Side-chain choices for a nanobody against a bacterial cyclase

The target was a bacterial cyclase: MPTIFLQHRVADYESWRPAYDEDVERRSAAGLSEIGVFRKTGDENLVLLVWGAENVESFQAMLNSEDLKHKMQEAGVVSEPEIWIGEGL

The starting nanobody, numbered sequentially like the target, was: DVQLVESGGGSVQAGGSLRLSCAASGRTNYLNIRAWFRQAPGKEREFVVAIDLLLGTASYADSVKGRFTISVDNAKDTVYLQMNSLKPEDTAVYYCAAKGIWNTDPRDADYWGLGTQVTVSS

Here is the predicted structure of the unmutated complex.
Amino acid sequence: MPTIFLQHRVADYESWRPAYDEDVERRSAAGLSEIGVFRKTGDENLVLLVWGAENVESFQAMLNSEDLKHKMQEAGVVSEPEIWIGEGL
Amino acid sequence: DVQLVESGGGSVQAGGSLRLSCAASGRTNYLNIRAWFRQAPGKEREFVVAIDLLLGTASYADSVKGRFTISVDNAKDTVYLQMNSLKPEDTAVYYCAAKGIWNTDPRDADYWGLGTQVTVSS
């Protein structure tokens, strides 16, 4: 199962986290399962999301949607996501 | 501060081949879309090819399908354009371009190179 590592900066973690949690159905519909959510030590608003992906194409379709872009910006995401896809060894 | 530097342009006879390179430097980790555009004298800049670095999938303009191939060297942050079966109408300045996923306009990019001249003679 591919693993998605997605990093972005948020304006304020405490405001962003409830919006992230509320959007779980979009992630589930894209075949994503949460492995973890991390804050960078020493940089509290840099967030790393780690997801398992059933299907990388469904992830990319979700990622490219204008609706998700708007939802991320409304939630306070202030940087374009940096994304890395890997496989477990 | 991102730079894109093209190389490999030149003159060839019709039917010939060239390979263009575009080396990216700076903060490029979010620039998952890489592309080539071209502009002939007196014409608008036109799309040639784009590649999604995340999935490795590419899309080509109809005019170059089957003749041009894009490829990537991730270690060097460099994309290549192999141009085969070149025609006089392929003569143009070729521009490397890069953008993040939030820039959804297919005719636009966040960063552009300065271009490299390709000339195909009869």
């Amino acid at each position: 199962m591919p693993t998605i590592f997605l990093q972005h900066r948020v304006a304020d973690y405490e405001s962003w986290r409830p919006a992230y949690d509320e959007d779980v159905e979009r992630r589930s519909a894209a075949g994503l399962s949460e492995i973890g959510v991390f804050r960078k030590t020493g940089d509290e608003n840099l967030v790393l999301l780690v997801w398992g992906a059933e299907n990388v194409e469904s992830f990319q379709a979700m990622l490219n949607s204008e609706d998700l872009k708007h939802k991320m910006q409304e939630a306070g995401v202030v940087s374009e996501p940096e994304i890395w896809i890997g496989e477990g060894l | 501060d991102v730079q894109l530097v093209e190389s490999g342009g030149g003159s060839v006879q019709a039917g010939g081949s060239l390979r263009l390179s575009c080396a990216a430097s700076g903060r490029t980790n979010y620039l998952n879309i890489r592309a080539w555009f071209r502009q002939a004298p007196g014409k608008e800049r036109e799309f040639v090819v784009a590649i999604d670095l995340l999935l490795g999938t590419a899309s080509y303009a109809d005019s170059v399908k089957g003749r041009f191939t894009i490829s990537v060297d991730n270690a060097k942050d460099t994309v290549y354009l192999q141009m085969n079966s070149l025609k006089p109408e392929d003569t143009a300045v070729y521009y490397c371009a890069a953008k993040g996923i939030w820039n959804t306009d297919p005719r636009d990019a966040d960063y552009w190179g300065l271009g490299t001249q390709v000339t195909v003679s009869s």

All structures and binding effects described here were predicted by computation, and none was measured in a laboratory.

The first trial, Arg27Gly in the nanobody's CDR1, was computed to be neutral. Arginine had formed a salt bridge with target Glu82, whereas glycine made no lasting contact; elsewhere, binder Trp102 gained packing against target Met72. The salt bridge apparently contributed little overall, and the starting design remained the incumbent, the best so far.

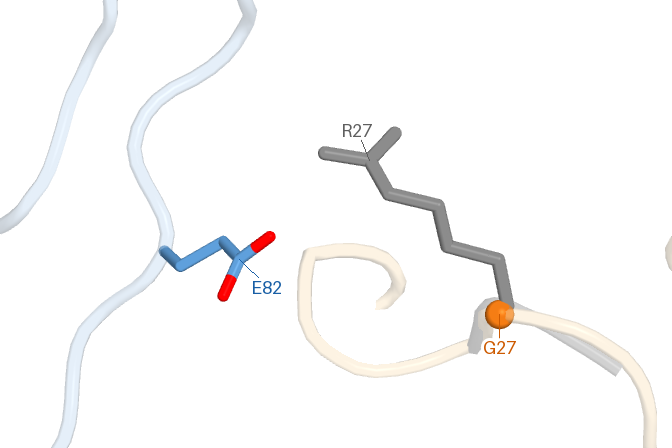
Arg27Gly near target Glu82, with the old side chain in gray, the new in orange and the target in blue. The close-ups each come from a single predicted structure, whose polar contacts are dashed; some don't hold up in repeat predictions, and the text doesn't count them.

Asn29Gly, also in CDR1, made no appreciable computed difference and was dropped. Asparagine had rested against target Glu82, while glycine only grazed Glu82 and Ile83, suggesting that this side chain was dispensable.

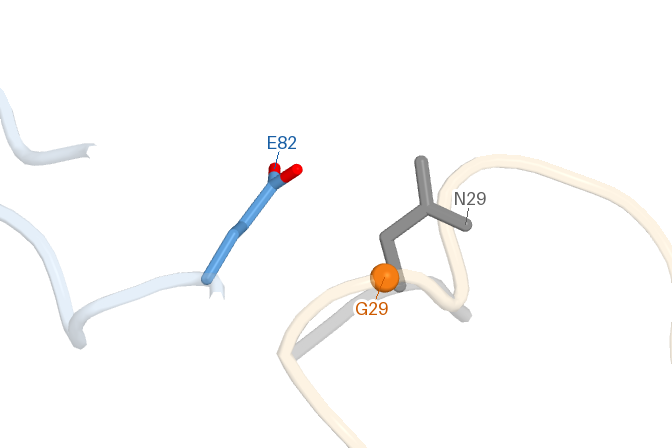
Asn29Gly near target Glu82.

Arg27Tyr was computed to be favorable and gave a new incumbent. Tyrosine replaced the salt bridge to target Glu82 with a hydrogen bond and packing, and binder Trp102 gained a backbone hydrogen bond to target Glu80. A ring tipped with a hydroxyl may have suited Glu82 by offering both a broad surface and a polar partner, with less flexibility than arginine.

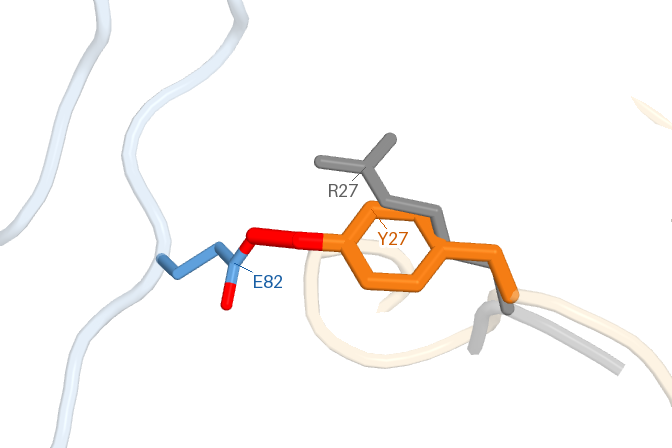
Arg27Tyr beside target Glu82.

In CDR3, Gly100Ser was computed to be unfavorable. Glycine had scarcely reached target Glu80, and serine hydrogen-bonded to it. However, binder Ile101 and Trp102 both lost their backbone hydrogen bonds to Glu80, and Ile101 lost its packing against target Pro81. The new bond probably came at the cost of the loop's fit, and glycine stayed.

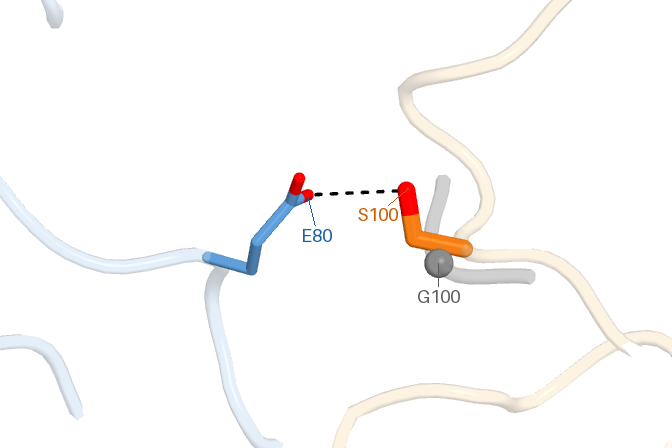
Gly100Ser beside target Glu80.

The computed effect of Asn29Arg was neutral, leaving the incumbent unchanged. Arginine lay against target Glu82 as asparagine had, without forming a salt bridge. Placing opposite charges near each other did not guarantee a gain.

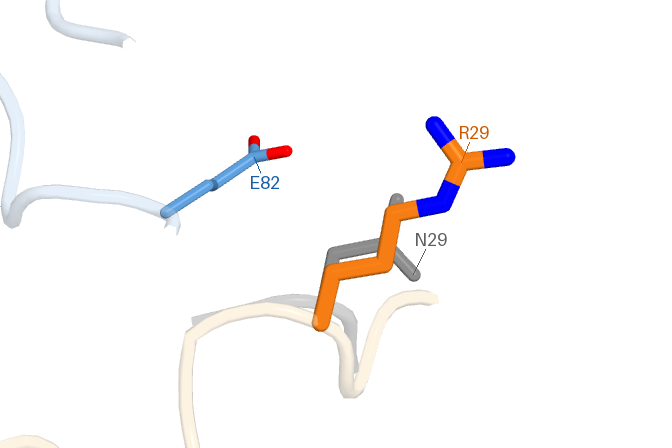
Asn29Arg with target Glu82.

The CDR2 mutation Leu55Phe was computed to be favorable and joined Tyr27 in the incumbent. Leucine had touched target Val56 and Gln60. Phenylalanine kept both and also reached helical Phe59 and Leu63 and strand residue Ile85. Covering more of this hydrophobic surface plausibly outweighed the loss of the hydrogen bond between binder Asp52 and target Gln60.

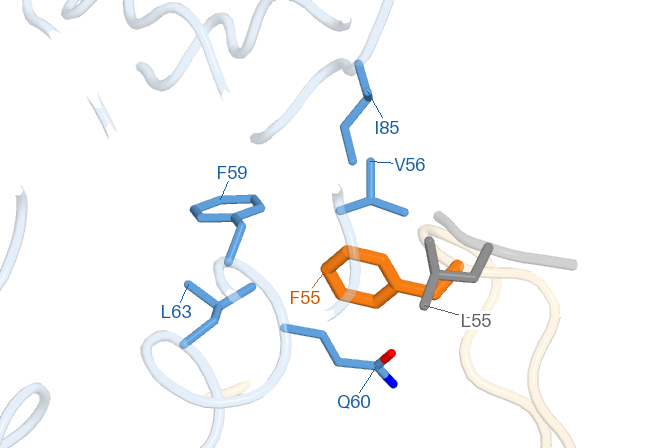
Leu55Phe among target Val56, Phe59, Gln60, Leu63 and Ile85.

At the neighboring position, Leu54Phe was computed to be unfavorable and was discarded. Leucine had packed against target Ile83 and Ile85, but phenylalanine met only Ile83. The flat ring seemingly fitted this pair of strand residues less well, although it too was hydrophobic.

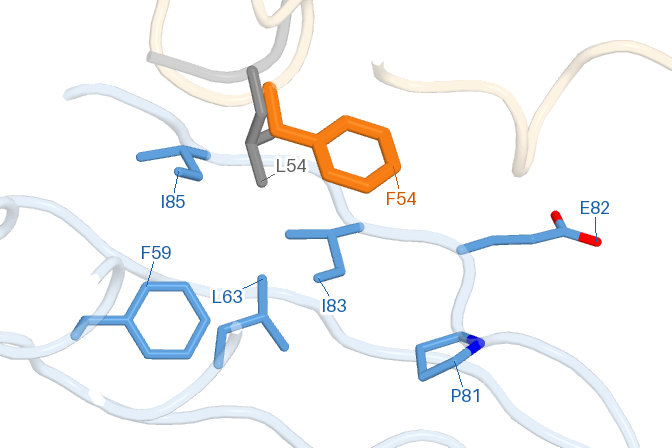
Leu54Phe with target residues including Phe59, Leu63, Ile83 and Ile85.

Leu54Gly was computed to be strongly unfavorable, so leucine stayed. Its packing against target Ile83 and Ile85 dwindled to a glancing contact with Ile85. Removing the side chain probably left a gap over the two isoleucines.

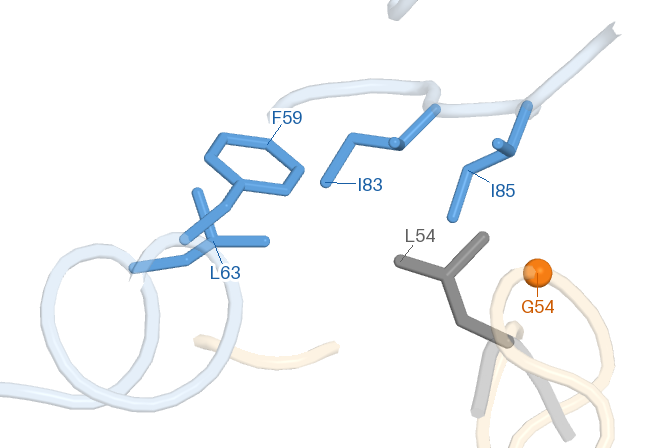
Leu54Gly with target Phe59, Leu63, Ile83 and Ile85.

Back in CDR3, the computed result of Gly100Arg was unfavorable, and the incumbent stood. Arginine packed against target Glu80, which glycine had only brushed, but binder Ile101 lost its backbone hydrogen bond to Glu80 and its contact with Pro81. Binder Asn29 also came away from target Glu82. As with serine, a side chain here appeared to disturb the next residue in the loop.

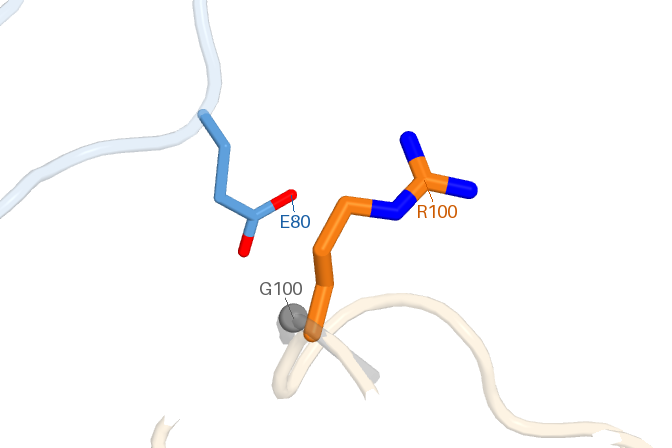
Gly100Arg beside target Glu80.

For Leu54Arg, the computed outcome was strongly unfavorable, and the mutation was rejected. Arginine retained leucine's contact with target Ile83 but lost Ile85. Phenylalanine had done the same with a smaller penalty, so the extra cost may have come from holding a charge against a nonpolar surface.

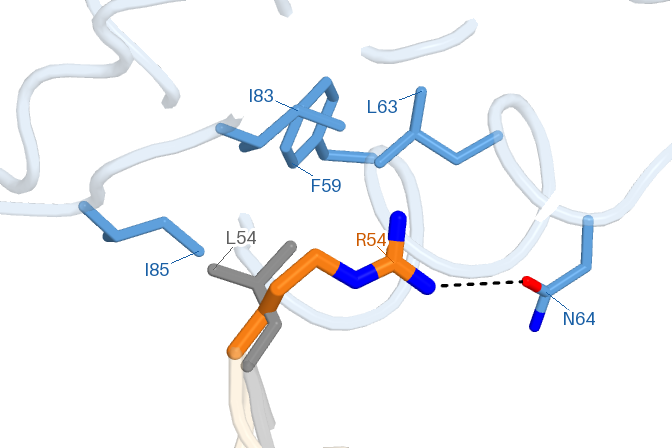
Leu54Arg with target Phe59, Leu63, Asn64, Ile83 and Ile85.

Thr104Asn, in CDR3, was computed to be neutral and was not carried forward. Both threonine and asparagine hydrogen-bonded to target Glu66 and packed against it, so the two small polar residues seemed interchangeable beside this helix.

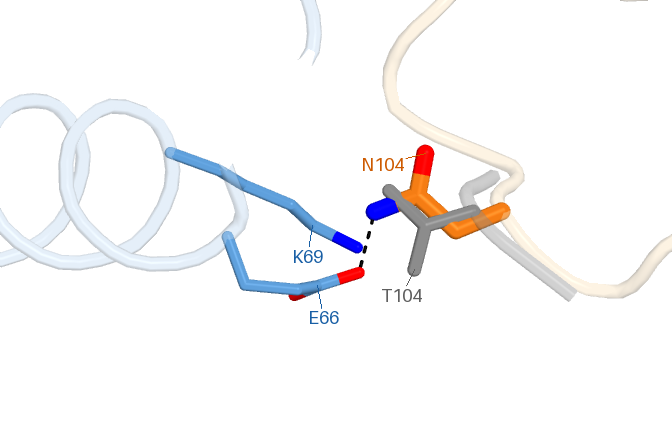
Thr104Asn near target Glu66 and Lys69.

In the same loop, Ile101Phe was computed to be favorable and entered the incumbent. Phenylalanine preserved isoleucine's packing against target Leu63 and Pro81 and its backbone hydrogen bond to Glu80. It added packing against Lys69 and Met72, plus a backbone hydrogen bond to Lys69. The larger ring probably filled the space between the target's helical and loop residues more completely.

Other contacts shifted with this mutation. Binder Trp102 exchanged packing against target Ser79 for a hydrogen bond to its backbone, and lost its own backbone bond to Lys69. Binder Thr104 gained packing against Lys69, while binder Asn29 left target Glu82.

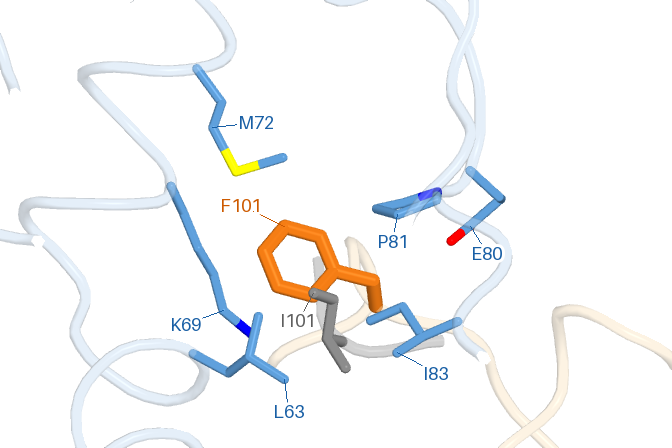
Ile101Phe among target Leu63, Lys69, Met72, Glu80, Pro81 and Ile83.

Phe101Glu was computed to be strongly unfavorable, and phenylalanine was retained. Glutamate touched only target Leu63, giving up Lys69, Met72, Pro81 and both backbone hydrogen bonds. Among other shifts, binder Trp102 regained backbone bonds to target Lys69 and Glu80, and binder Tyr27 lost packing against target Glu82. A carboxylate was probably costly in this largely nonpolar site, even with a lysine nearby.

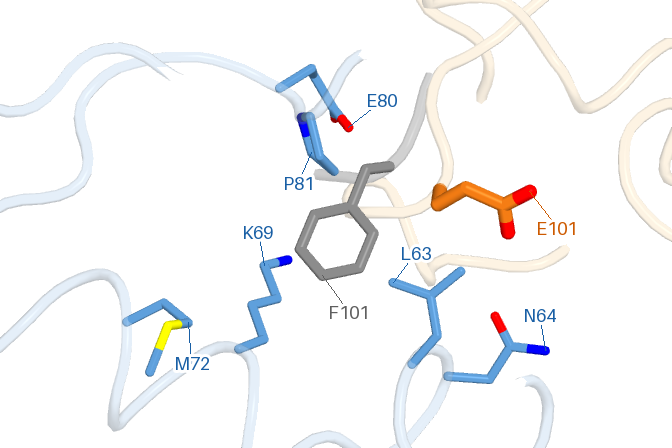
Phe101Glu among target Leu63, Asn64, Lys69, Met72, Glu80 and Pro81.

The reversion Phe55Leu was computed to be unfavorable and was not kept. Leucine held target Val56 and Gln60 but lost Phe59, Leu63 and Ile85, while binder Asp52 recovered its hydrogen bond to Gln60. This supported the inference that the ring's broad packing was worth more than that bond.

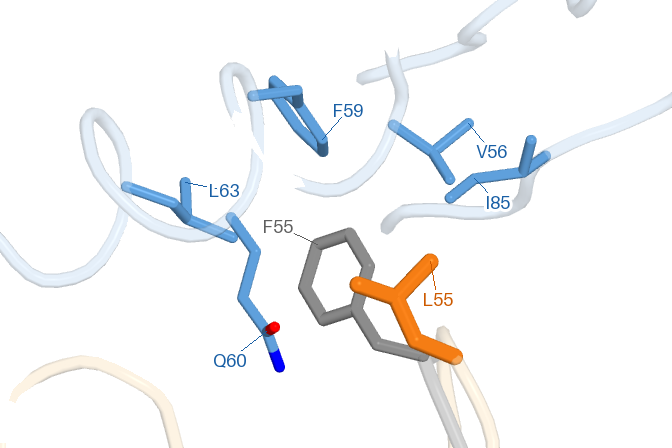
Phe55Leu among target Val56, Phe59, Gln60, Leu63 and Ile85.

With Leu54Pro, the computed effect was neutral, and the incumbent kept leucine. Proline, like leucine, packed against both target Ile83 and Ile85, which may explain why it was tolerated. Gains elsewhere could also have helped: binder Asn29 touched target Glu82, and binder Asp52 and Trp102 hydrogen-bonded to target Gln60 and Glu80, respectively.

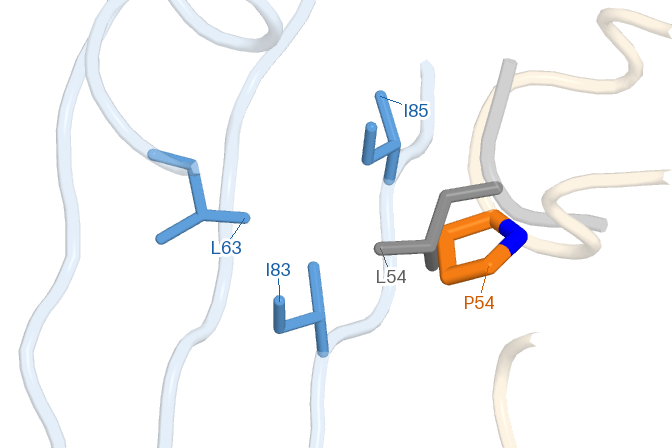
Leu54Pro with target Leu63, Ile83 and Ile85.

In CDR1, Tyr30Asn was computed to be unfavorable, so tyrosine remained. Both residues lay against target Glu80, and the contacts did not explain the difference.

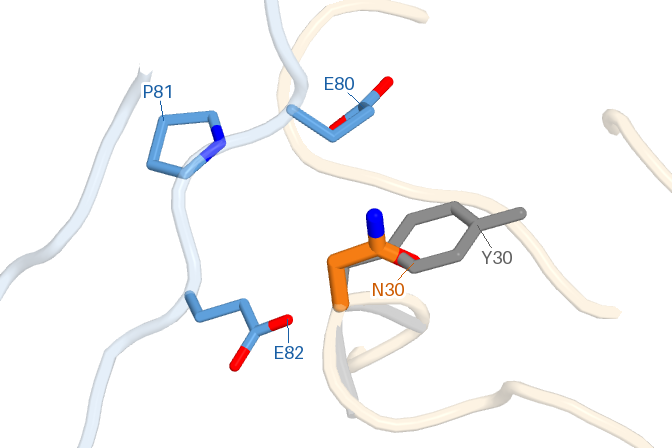
Tyr30Asn near target Glu80, Pro81 and Glu82.

The best design overall carried Arg27Tyr+Leu55Phe+Ile101Phe. It was computed to be far more favorable than the start, and its interface was predicted with confidence.

Its sequence was: DVQLVESGGGSVQAGGSLRLSCAASGYTNYLNIRAWFRQAPGKEREFVVAIDLLFGTASYADSVKGRFTISVDNAKDTVYLQMNSLKPEDTAVYYCAAKGFWNTDPRDADYWGLGTQVTVSS

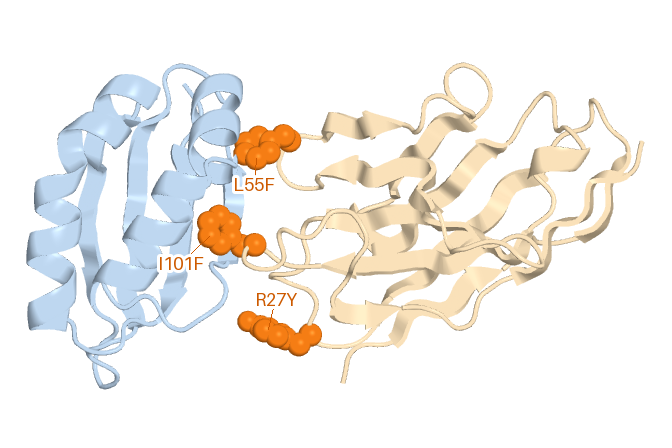
The whole final complex, with the target pale blue, the binder pale orange and the side chains of Arg27Tyr+Leu55Phe+Ile101Phe as orange spheres.

Against this target, the predictions favored well-fitted hydrophobic side chains. Phenylalanine at binder position 55 spanned target Val56, Phe59, Leu63 and Ile85, and another at 101 reached Leu63, Lys69, Met72 and Pro81. Binder position 54 did best with leucine or proline, touching both target Ile83 and Ile85. Beside the target's acidic Glu80 and Glu82, the preferred binder residues were tyrosine at 27 and 30 and glycine at 100, while positions 29 and 104 tolerated the substitutions tried. Binder Trp102 made extensive contacts, although no mutation tested its contribution.

The predictions disfavored charge on the hydrophobic surface, as with binder Arg54 or Glu101, along with glycine or phenylalanine at 54 and side chains at 100 that gained a contact at the expense of CDR3's backbone hydrogen bonds to the target.